Scientist: The target is photoactive yellow protein, a bacterial light sensor. The site is mostly loops, bordered by helices and a strand, and the binder is a nanobody.

Target sequence: MMSFVTAEIDSGLATLSREAADAADFGIVKVDDEGKIELYNKYEAELAGVTPAAAEGRNFFTEIAPCTNNKLFHGRFKSGVEADELDTEFNYTFTYKLRPTNVAIRLKRDKESKSNWVFVKKK

Starting binder: QVQLQESGGGLVQPGGSLRLSCAASGFTFSDYLMSWVRQAPGEGREWVSSISPGLAFTWYADSVKGRFTIARDNVKNTLYLLMDSLKSDDTAVYYCAKAEYDDYGTLRIYWGQGTQVTVSS

Predicted structure:
Amino acid sequence: MMSFVTAEIDSGLATLSREAADAADFGIVKVDDEGKIELYNKYEAELAGVTPAAAEGRNFFTEIAPCTNNKLFHGRFKSGVEADELDTEFNYTFTYKLRPTNVAIRLKRDKESKSNWVFVKKK
Amino acid sequence: QVQLQESGGGLVQPGGSLRLSCAASGFTFSDYLMSWVRQAPGEGREWVSSISPGLAFTWYADSVKGRFTIARDNVKNTLYLLMDSLKSDDTAVYYCAKAEYDDYGTLRIYWGQGTQVTVSS
């Protein structure tokens, strides 16, 4: 599976600006170890039907994207945070409006900055 | 075993109001996004509205925005749809729906039996 996350973004996560995140043509969500959203880009906001201001400060898995609150998605995130090692890609289906939306997902923990990232690309 | 039971449908005149209820059991209701979907005679199912587990977010189809209100009571495990300014186009069977993923990441949707709403001119 080829990664949809550009090399510039992937290599610069520790210093990624909101402006650079909003210029991306894929979803970028920065979360703390508990899943609380610290950055929610424009692409993901449009996909989920919420504003970045409404999403930031809330939990990604339990509040914004409850379709991810299961062993396969949220559980993989938790295990990766606990192990301090997370970089995995998989296909998923979001259900924000009971309309299946096929997406490519990448979950990545940046060890340098100890930050966690959810990347989402609509297929 | 997931169980969803809708009630509160009926016959109303255009411009009238109804309140639909959905009693949920067999799962932790407060953990799940819940939805209303309707099906008019001879048509496919049309998504109407959804509400997040924590009540923070509601979503509406353009066709019902401003007229319908989704709500939930996580203590009583009950989902509601308050329908105002009803039109003949709102005539349909209304279903309560819960979505989840199976072990393979495939979406599975659980449906109730539905409740009939008829808006007659």

Colleague: Numbering runs sequentially along each chain, with no antibody scheme. All structures and outcomes here are computed predictions, untested by experiment.

Scientist: The starting binder has no reliable placement, so no contacts can be assigned. Could S35D in CDR1 with G105E in CDR3 weaken the interaction?

Colleague: Unlikely; the pair is predicted to strengthen it greatly, and this mutant becomes the running best. Binder Asp35 rests against target Leu98, and binder Glu105 against target Leu72. Neither swap can yet take the credit alone.

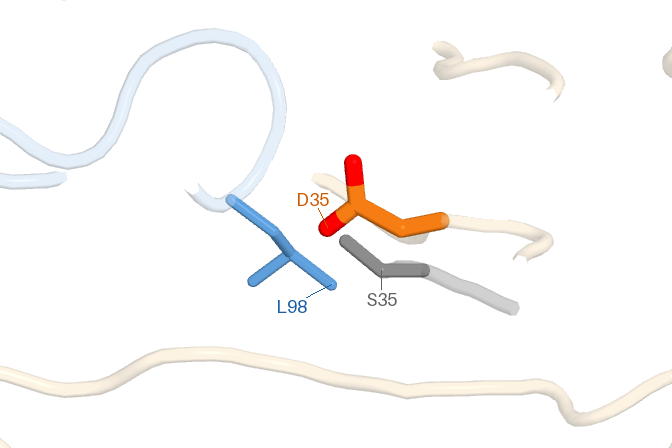
S35D beside target Leu98, with the old side chain gray, the new one orange and the target blue. These views use one predicted model apiece and draw its polar contacts as dashes; the text follows the consensus of the predictions, so the two can differ.

Scientist: How does D35S, undoing the swap beside target Leu98, change affinity?

Colleague: It probably lowers it sharply. Serine still meets that leucine, and binder Phe57 gains target Val50. Aspartate evidently matters here, though the contacts don't show why.

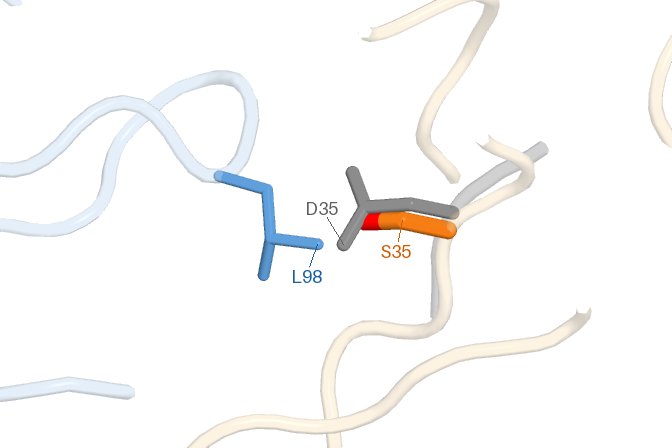
D35S beside target Leu98.

Scientist: Binder Pro53 in CDR2 lies against target Pro66. Is binding increased, decreased or unchanged by P53R?

Colleague: Decreased, in the prediction. Arginine contacts target Thr62 instead, perhaps giving up a snug fit between two proline rings.

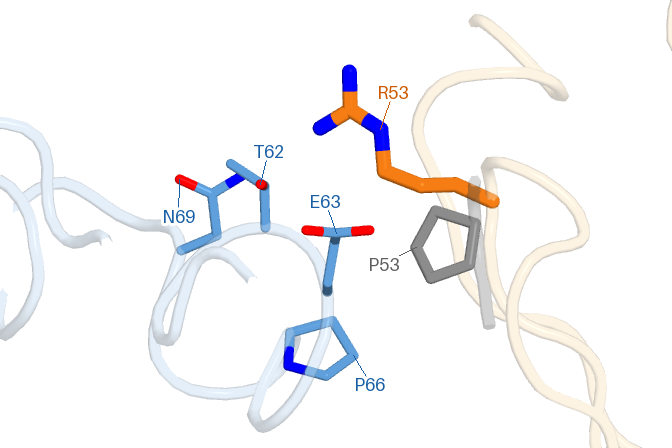
P53R with target Thr62, Glu63, Pro66 and Asn69.

Scientist: Binder Leu107 in CDR3 nestles against target Thr93, Thr95 and Pro100. With L107K, would binding get stronger?

Colleague: No, it is expected to weaken. Lysine only grazes target Thr95. Binder Tyr101 loses target Tyr92 and its hydrogen bond to the target's Thr93 backbone, although it gains target Cys67 and binder Phe57 gains target Val50. A flexible, charged chain probably fills this patch less well than branched, nonpolar leucine.

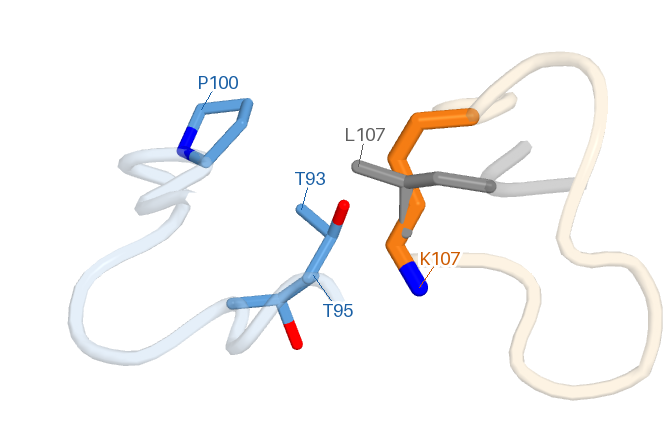
L107K with target Thr93, Thr95 and Pro100.

Scientist: Does D35E, lengthening the binder's acid beside target Leu98, hurt binding?

Colleague: Yes, predicted binding suffers badly, and the binder can no longer be placed reliably. The charge is the same, so the extra length may be the trouble.

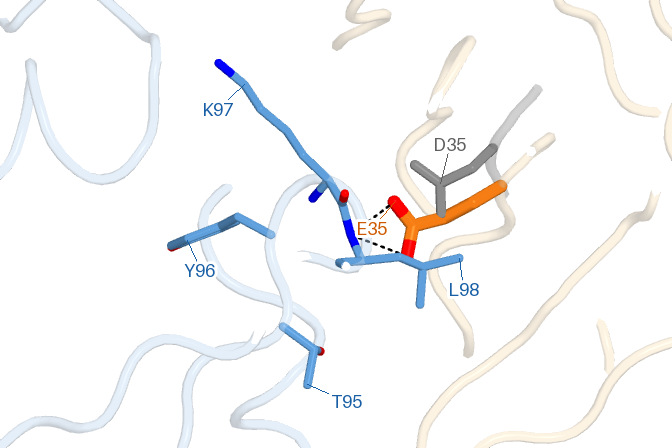
D35E with target Thr95, Tyr96, Lys97 and Leu98.

Scientist: Binder Lys98 in CDR3 makes no lasting target contact. Could K98Y weaken the interaction?

Colleague: Unlikely; it should strengthen it, and this mutant is the new running best. Tyrosine merely brushes target Leu98, while binder Phe57 picks up target Val50. The benefit may be indirect, from removing a charge or supporting the loop with a ring.

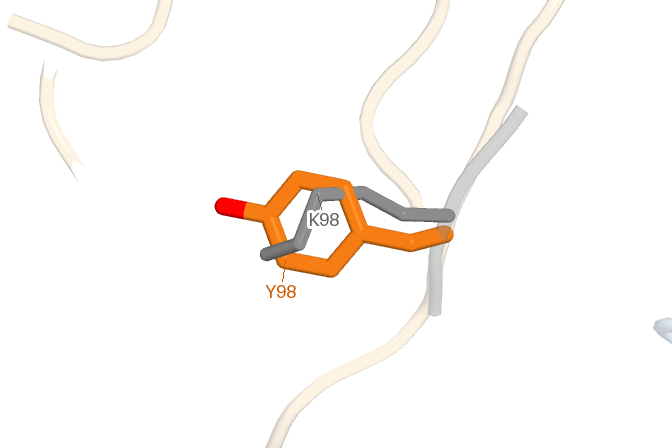
K98Y, with no target residue near enough to draw.

Scientist: Binder Asp35 and Glu105 touch target Leu98 and Leu72, respectively. How does reverting both, D35S with E105G, change affinity now?

Colleague: It probably lowers it. Serine keeps target Leu98, glycine hardly reaches target Leu72, and binder Tyr101 gains target Cys67. Binder Tyr98 apparently cannot make up for losing both acids.

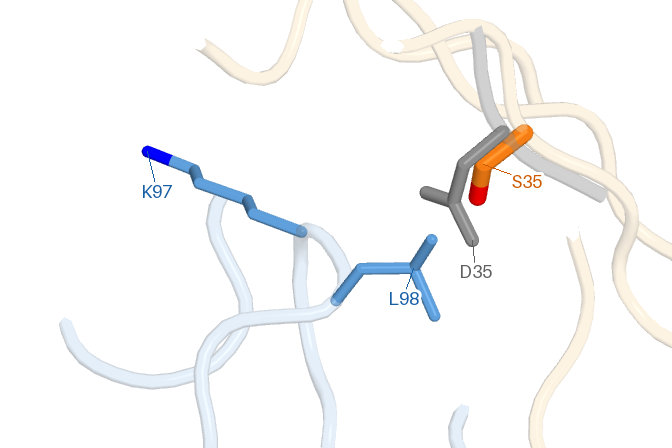
D35S with target Lys97 and Leu98.

Scientist: In CDR3, binder Ala99 touches target Thr95, and binder Leu107 touches target Thr93, Thr95 and Pro100. How would you classify A99H with L107V?

Colleague: As a large decrease in predicted binding. Histidine hydrogen-bonds to target Thr95 and contacts target Leu98, while valine loses target Pro100. Binder Glu105 gains a salt bridge to target Arg76, and binder Tyr101 meets target Cys67. Crowding by histidine or valine's shorter reach could outweigh those gains.

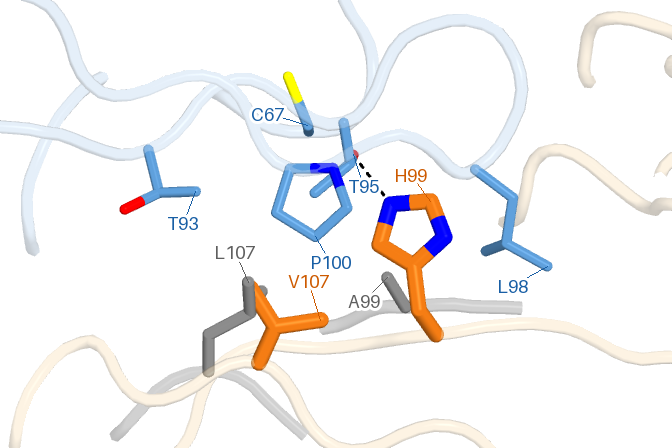
A99H and L107V with target Cys67, Thr93, Thr95, Leu98 and Pro100.

Scientist: If the binder carried D35I, making its contact with target Leu98 nonpolar, would binding get stronger?

Colleague: No, it is predicted to weaken greatly. Isoleucine keeps that contact, binder Leu33 meets target Tyr96, and binder Ser50 hydrogen-bonds to that tyrosine's backbone. These gains leave the loss unexplained.

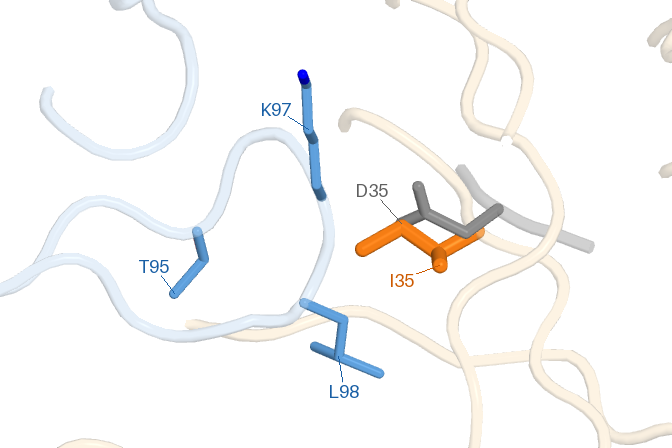
D35I with target Thr95, Lys97 and Leu98.

Scientist: Does P53M, replacing the binder's ring against target Pro66, hurt binding?

Colleague: Yes, it likely does. Methionine reaches target Thr62 and Pro66, but binder Phe57 loses target Val50. Keeping the proline contact seems insufficient; the binder's own proline may also hold CDR2 in shape.

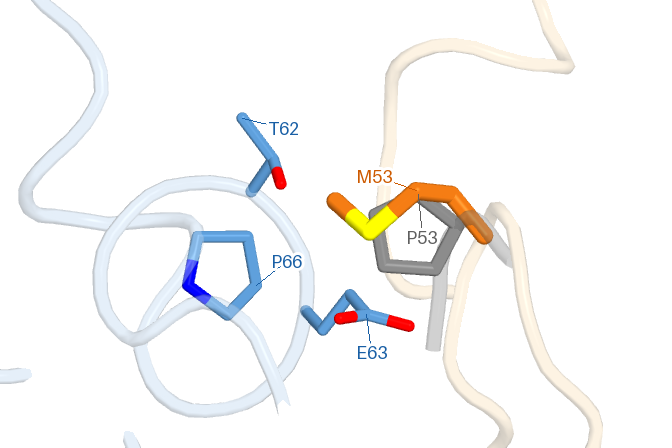
P53M with target Thr62, Glu63 and Pro66.

Scientist: Could D35L, at the binder's contact with target Leu98, weaken the interaction?

Colleague: Yes, it likely weakens it severely. Leucine touches target Lys97 and Leu98, binder Val37 and Trp47 also reach target Leu98, and binder Ser50 hydrogen-bonds to the target's Tyr96 backbone. Despite the added contacts, this position seems to prefer something short and polar.

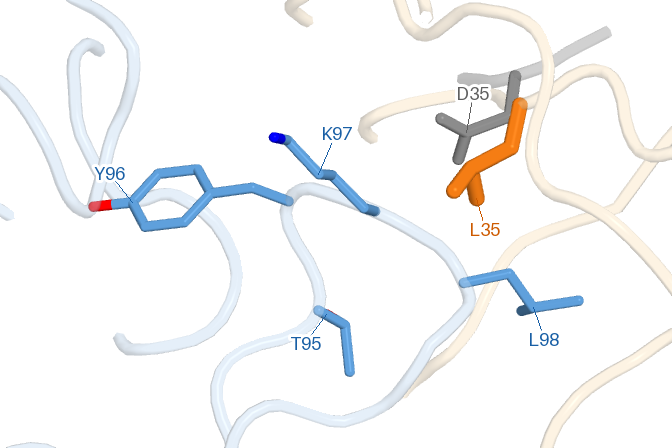
D35L with target Thr95, Tyr96, Lys97 and Leu98.

Scientist: Binder Tyr98 just brushes target Leu98. How does Y98F change affinity?

Colleague: It probably leaves it about the same, so the running best keeps tyrosine. Phenylalanine makes the same glancing contact, suggesting that the hydroxyl is dispensable.

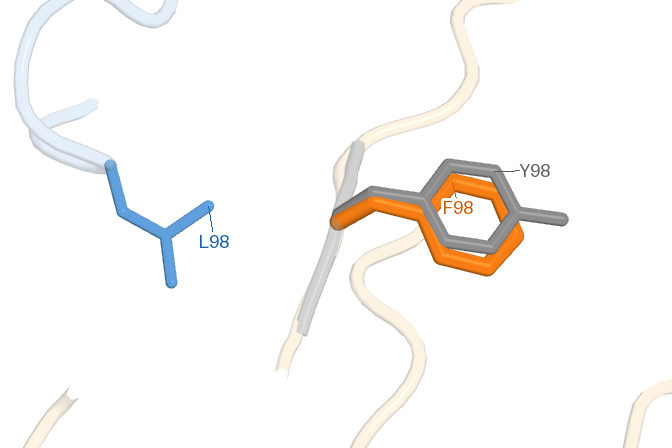
Y98F beside target Leu98.

Scientist: Binder Ala99 sits against target Thr95. Is binding increased, decreased or unchanged by A99Y?

Colleague: Decreased, as modelled. Tyrosine spans target Thr95, Leu98 and Pro100, and binder Val37 gains target Leu98, but binder Leu107 loses target Pro100. The large ring may displace its neighbor.

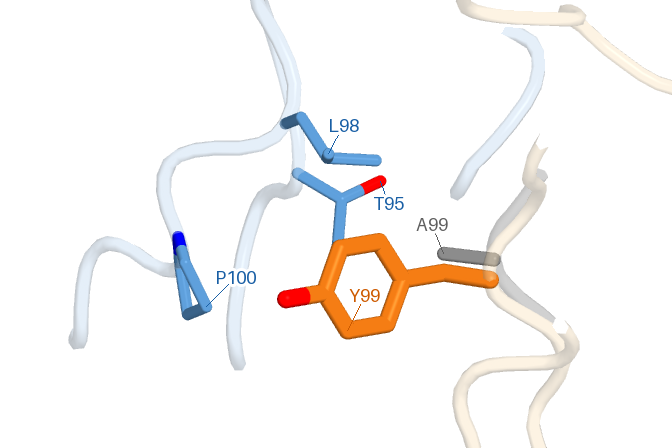
A99Y with target Thr95, Leu98 and Pro100.

Scientist: With A99Q at that same contact with target Thr95, would binding get stronger?

Colleague: No, it is expected to weaken sharply. Glutamine hydrogen-bonds to the side chain and backbone of target Thr95 and, along with binder Trp47, touches target Leu98. However, binder Ile109 and Trp111 lose that leucine, and binder Leu107 loses target Pro100. Alanine probably leaves room for this nonpolar packing.

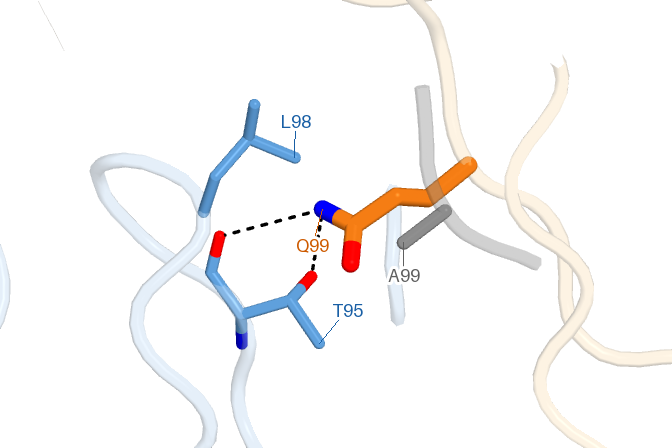
A99Q with target Thr95 and Leu98.

Scientist: Binder Ser50 in CDR2 only grazes target Lys97. Does S50V hurt binding?

Colleague: Yes, the predicted loss is large. Valine makes no stable target contact. Binder Pro53 loses target Pro66, and binder Phe57 trades target Val50 and Ala54 for target Glu63. A branched, nonpolar side chain here may shift CDR2.

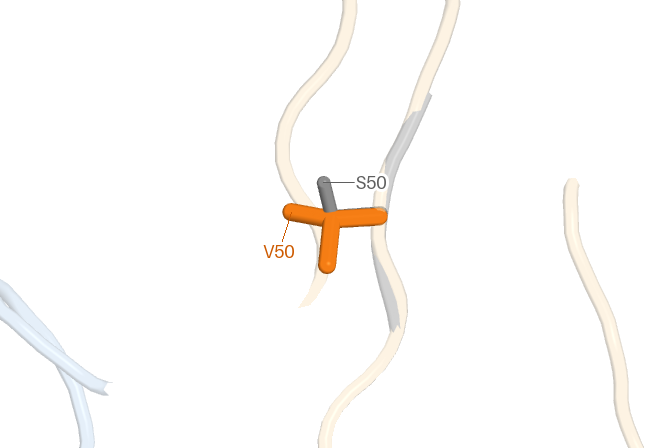
S50V, with the old binder overlaid on the new pose and no target residue near enough to draw.

Scientist: Binder Asp35 touches target Leu98, while binder Glu100 in CDR3 has no persistent target contact. Could D35S with E100D weaken the interaction?

Colleague: Unlikely; it should stay similar, and the running best stands. Serine keeps the leucine contact, and binder Asp100 still finds no steady partner. Serine was costly earlier, so E100D or the Tyr98 now in the binder may compensate, but the contacts don't settle it.

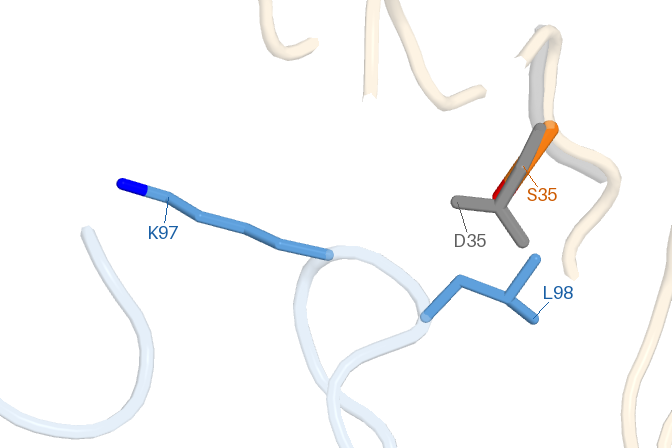
D35S with target Lys97 and Leu98.

Scientist: In CDR2, binder Pro53 meets target Pro66, and binder Phe57 lies across target Val50, Ala54, Arg58 and Ile64. How does P53V with F57M change affinity?

Colleague: It probably lowers it. Valine only skims target Thr62 and Pro66, and methionine keeps the ring's partners except target Ala54. Losing proline's rigidity would fit the earlier mutants, but either swap could be responsible.

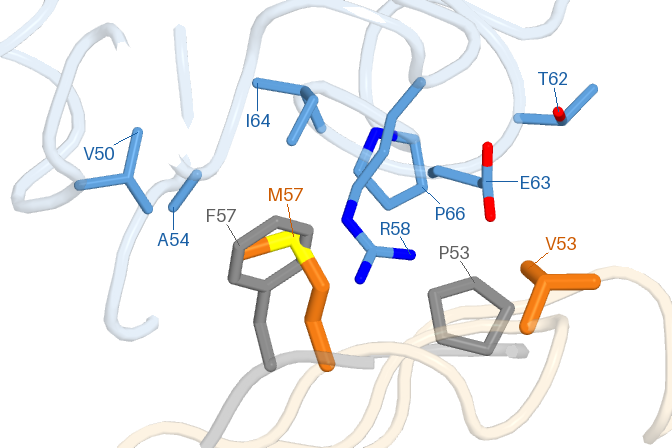
P53V and F57M with target Val50, Ala54, Arg58, Thr62, Ile64 and Pro66.

Scientist: How would you classify F57I alone, replacing that ring against target Val50, Ala54, Arg58 and Ile64?

Colleague: As a large increase in predicted binding, making this the running best. Isoleucine gives up target Arg58 but keeps the nonpolar partners. Binder Ser52 and Pro53 now contact target Glu63, the serine with a hydrogen bond. The compact, branched side chain may let CDR2 settle closer.

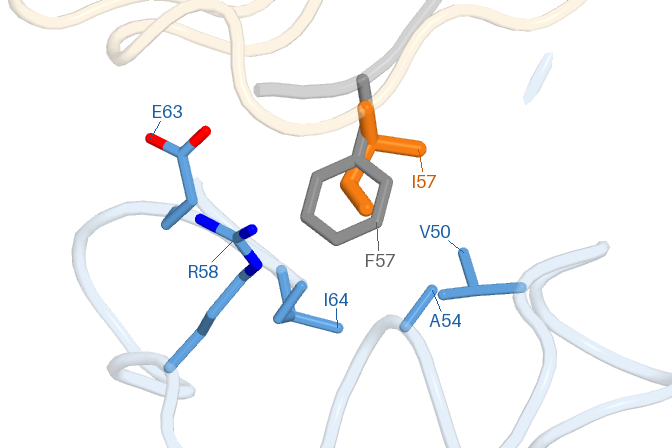
F57I with target Val50, Ala54, Arg58, Glu63 and Ile64.

Scientist: Which design is best overall?

Colleague: That last mutant, carrying S35D, F57I, K98Y and G105E. It is predicted to bind far better than the start, with a confidently modelled interface.

Final binder: QVQLQESGGGLVQPGGSLRLSCAASGFTFSDYLMDWVRQAPGEGREWVSSISPGLAITWYADSVKGRFTIARDNVKNTLYLLMDSLKSDDTAVYYCAYAEYDDYETLRIYWGQGTQVTVSS

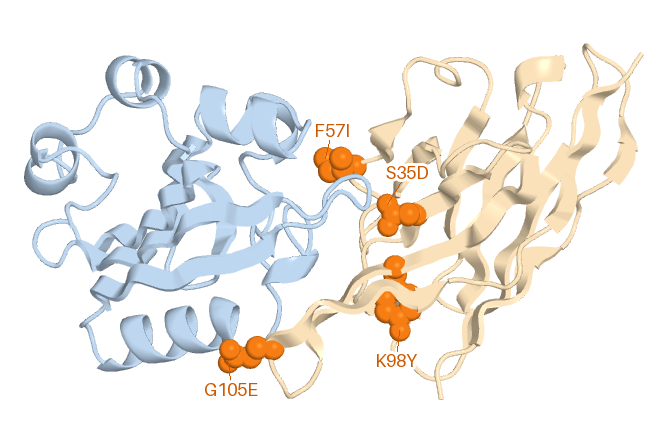
The final complex, with the target pale blue, the binder pale orange and side chains that differ from the start as orange spheres.

Scientist: What does this target want from a binder?

Colleague: In CDR2, the predictions favor small, polar Ser50, rigid Pro53, and branched Ile57 against target Val50, Ala54 and Ile64. Target Glu63 takes hydrogen bonds from binder Ser52 and the binder's backbone at 54 to 56, while binder Trp59 bonds to the backbone of target Ala48 and Gly49.

Around target Thr95, Leu98 and Pro100, they favor a small binder Ala99 with nonpolar packing from binder Leu107, Ile109 and framework Trp111. Binder Tyr101 hydrogen-bonds to the target's strand at Thr93. Aspartate is favored at binder position 35, though serine passes in one combination, and either tyrosine or phenylalanine serves at 98. Binder Glu105 stays, without its contribution being isolated.

On the binder, the predictions argue against longer or nonpolar side chains at 35, valine at 50, replacing proline at 53, bulk at 99 and lysine at 107. They also disfavor new hydrogen bonds that come at the cost of neighboring packing.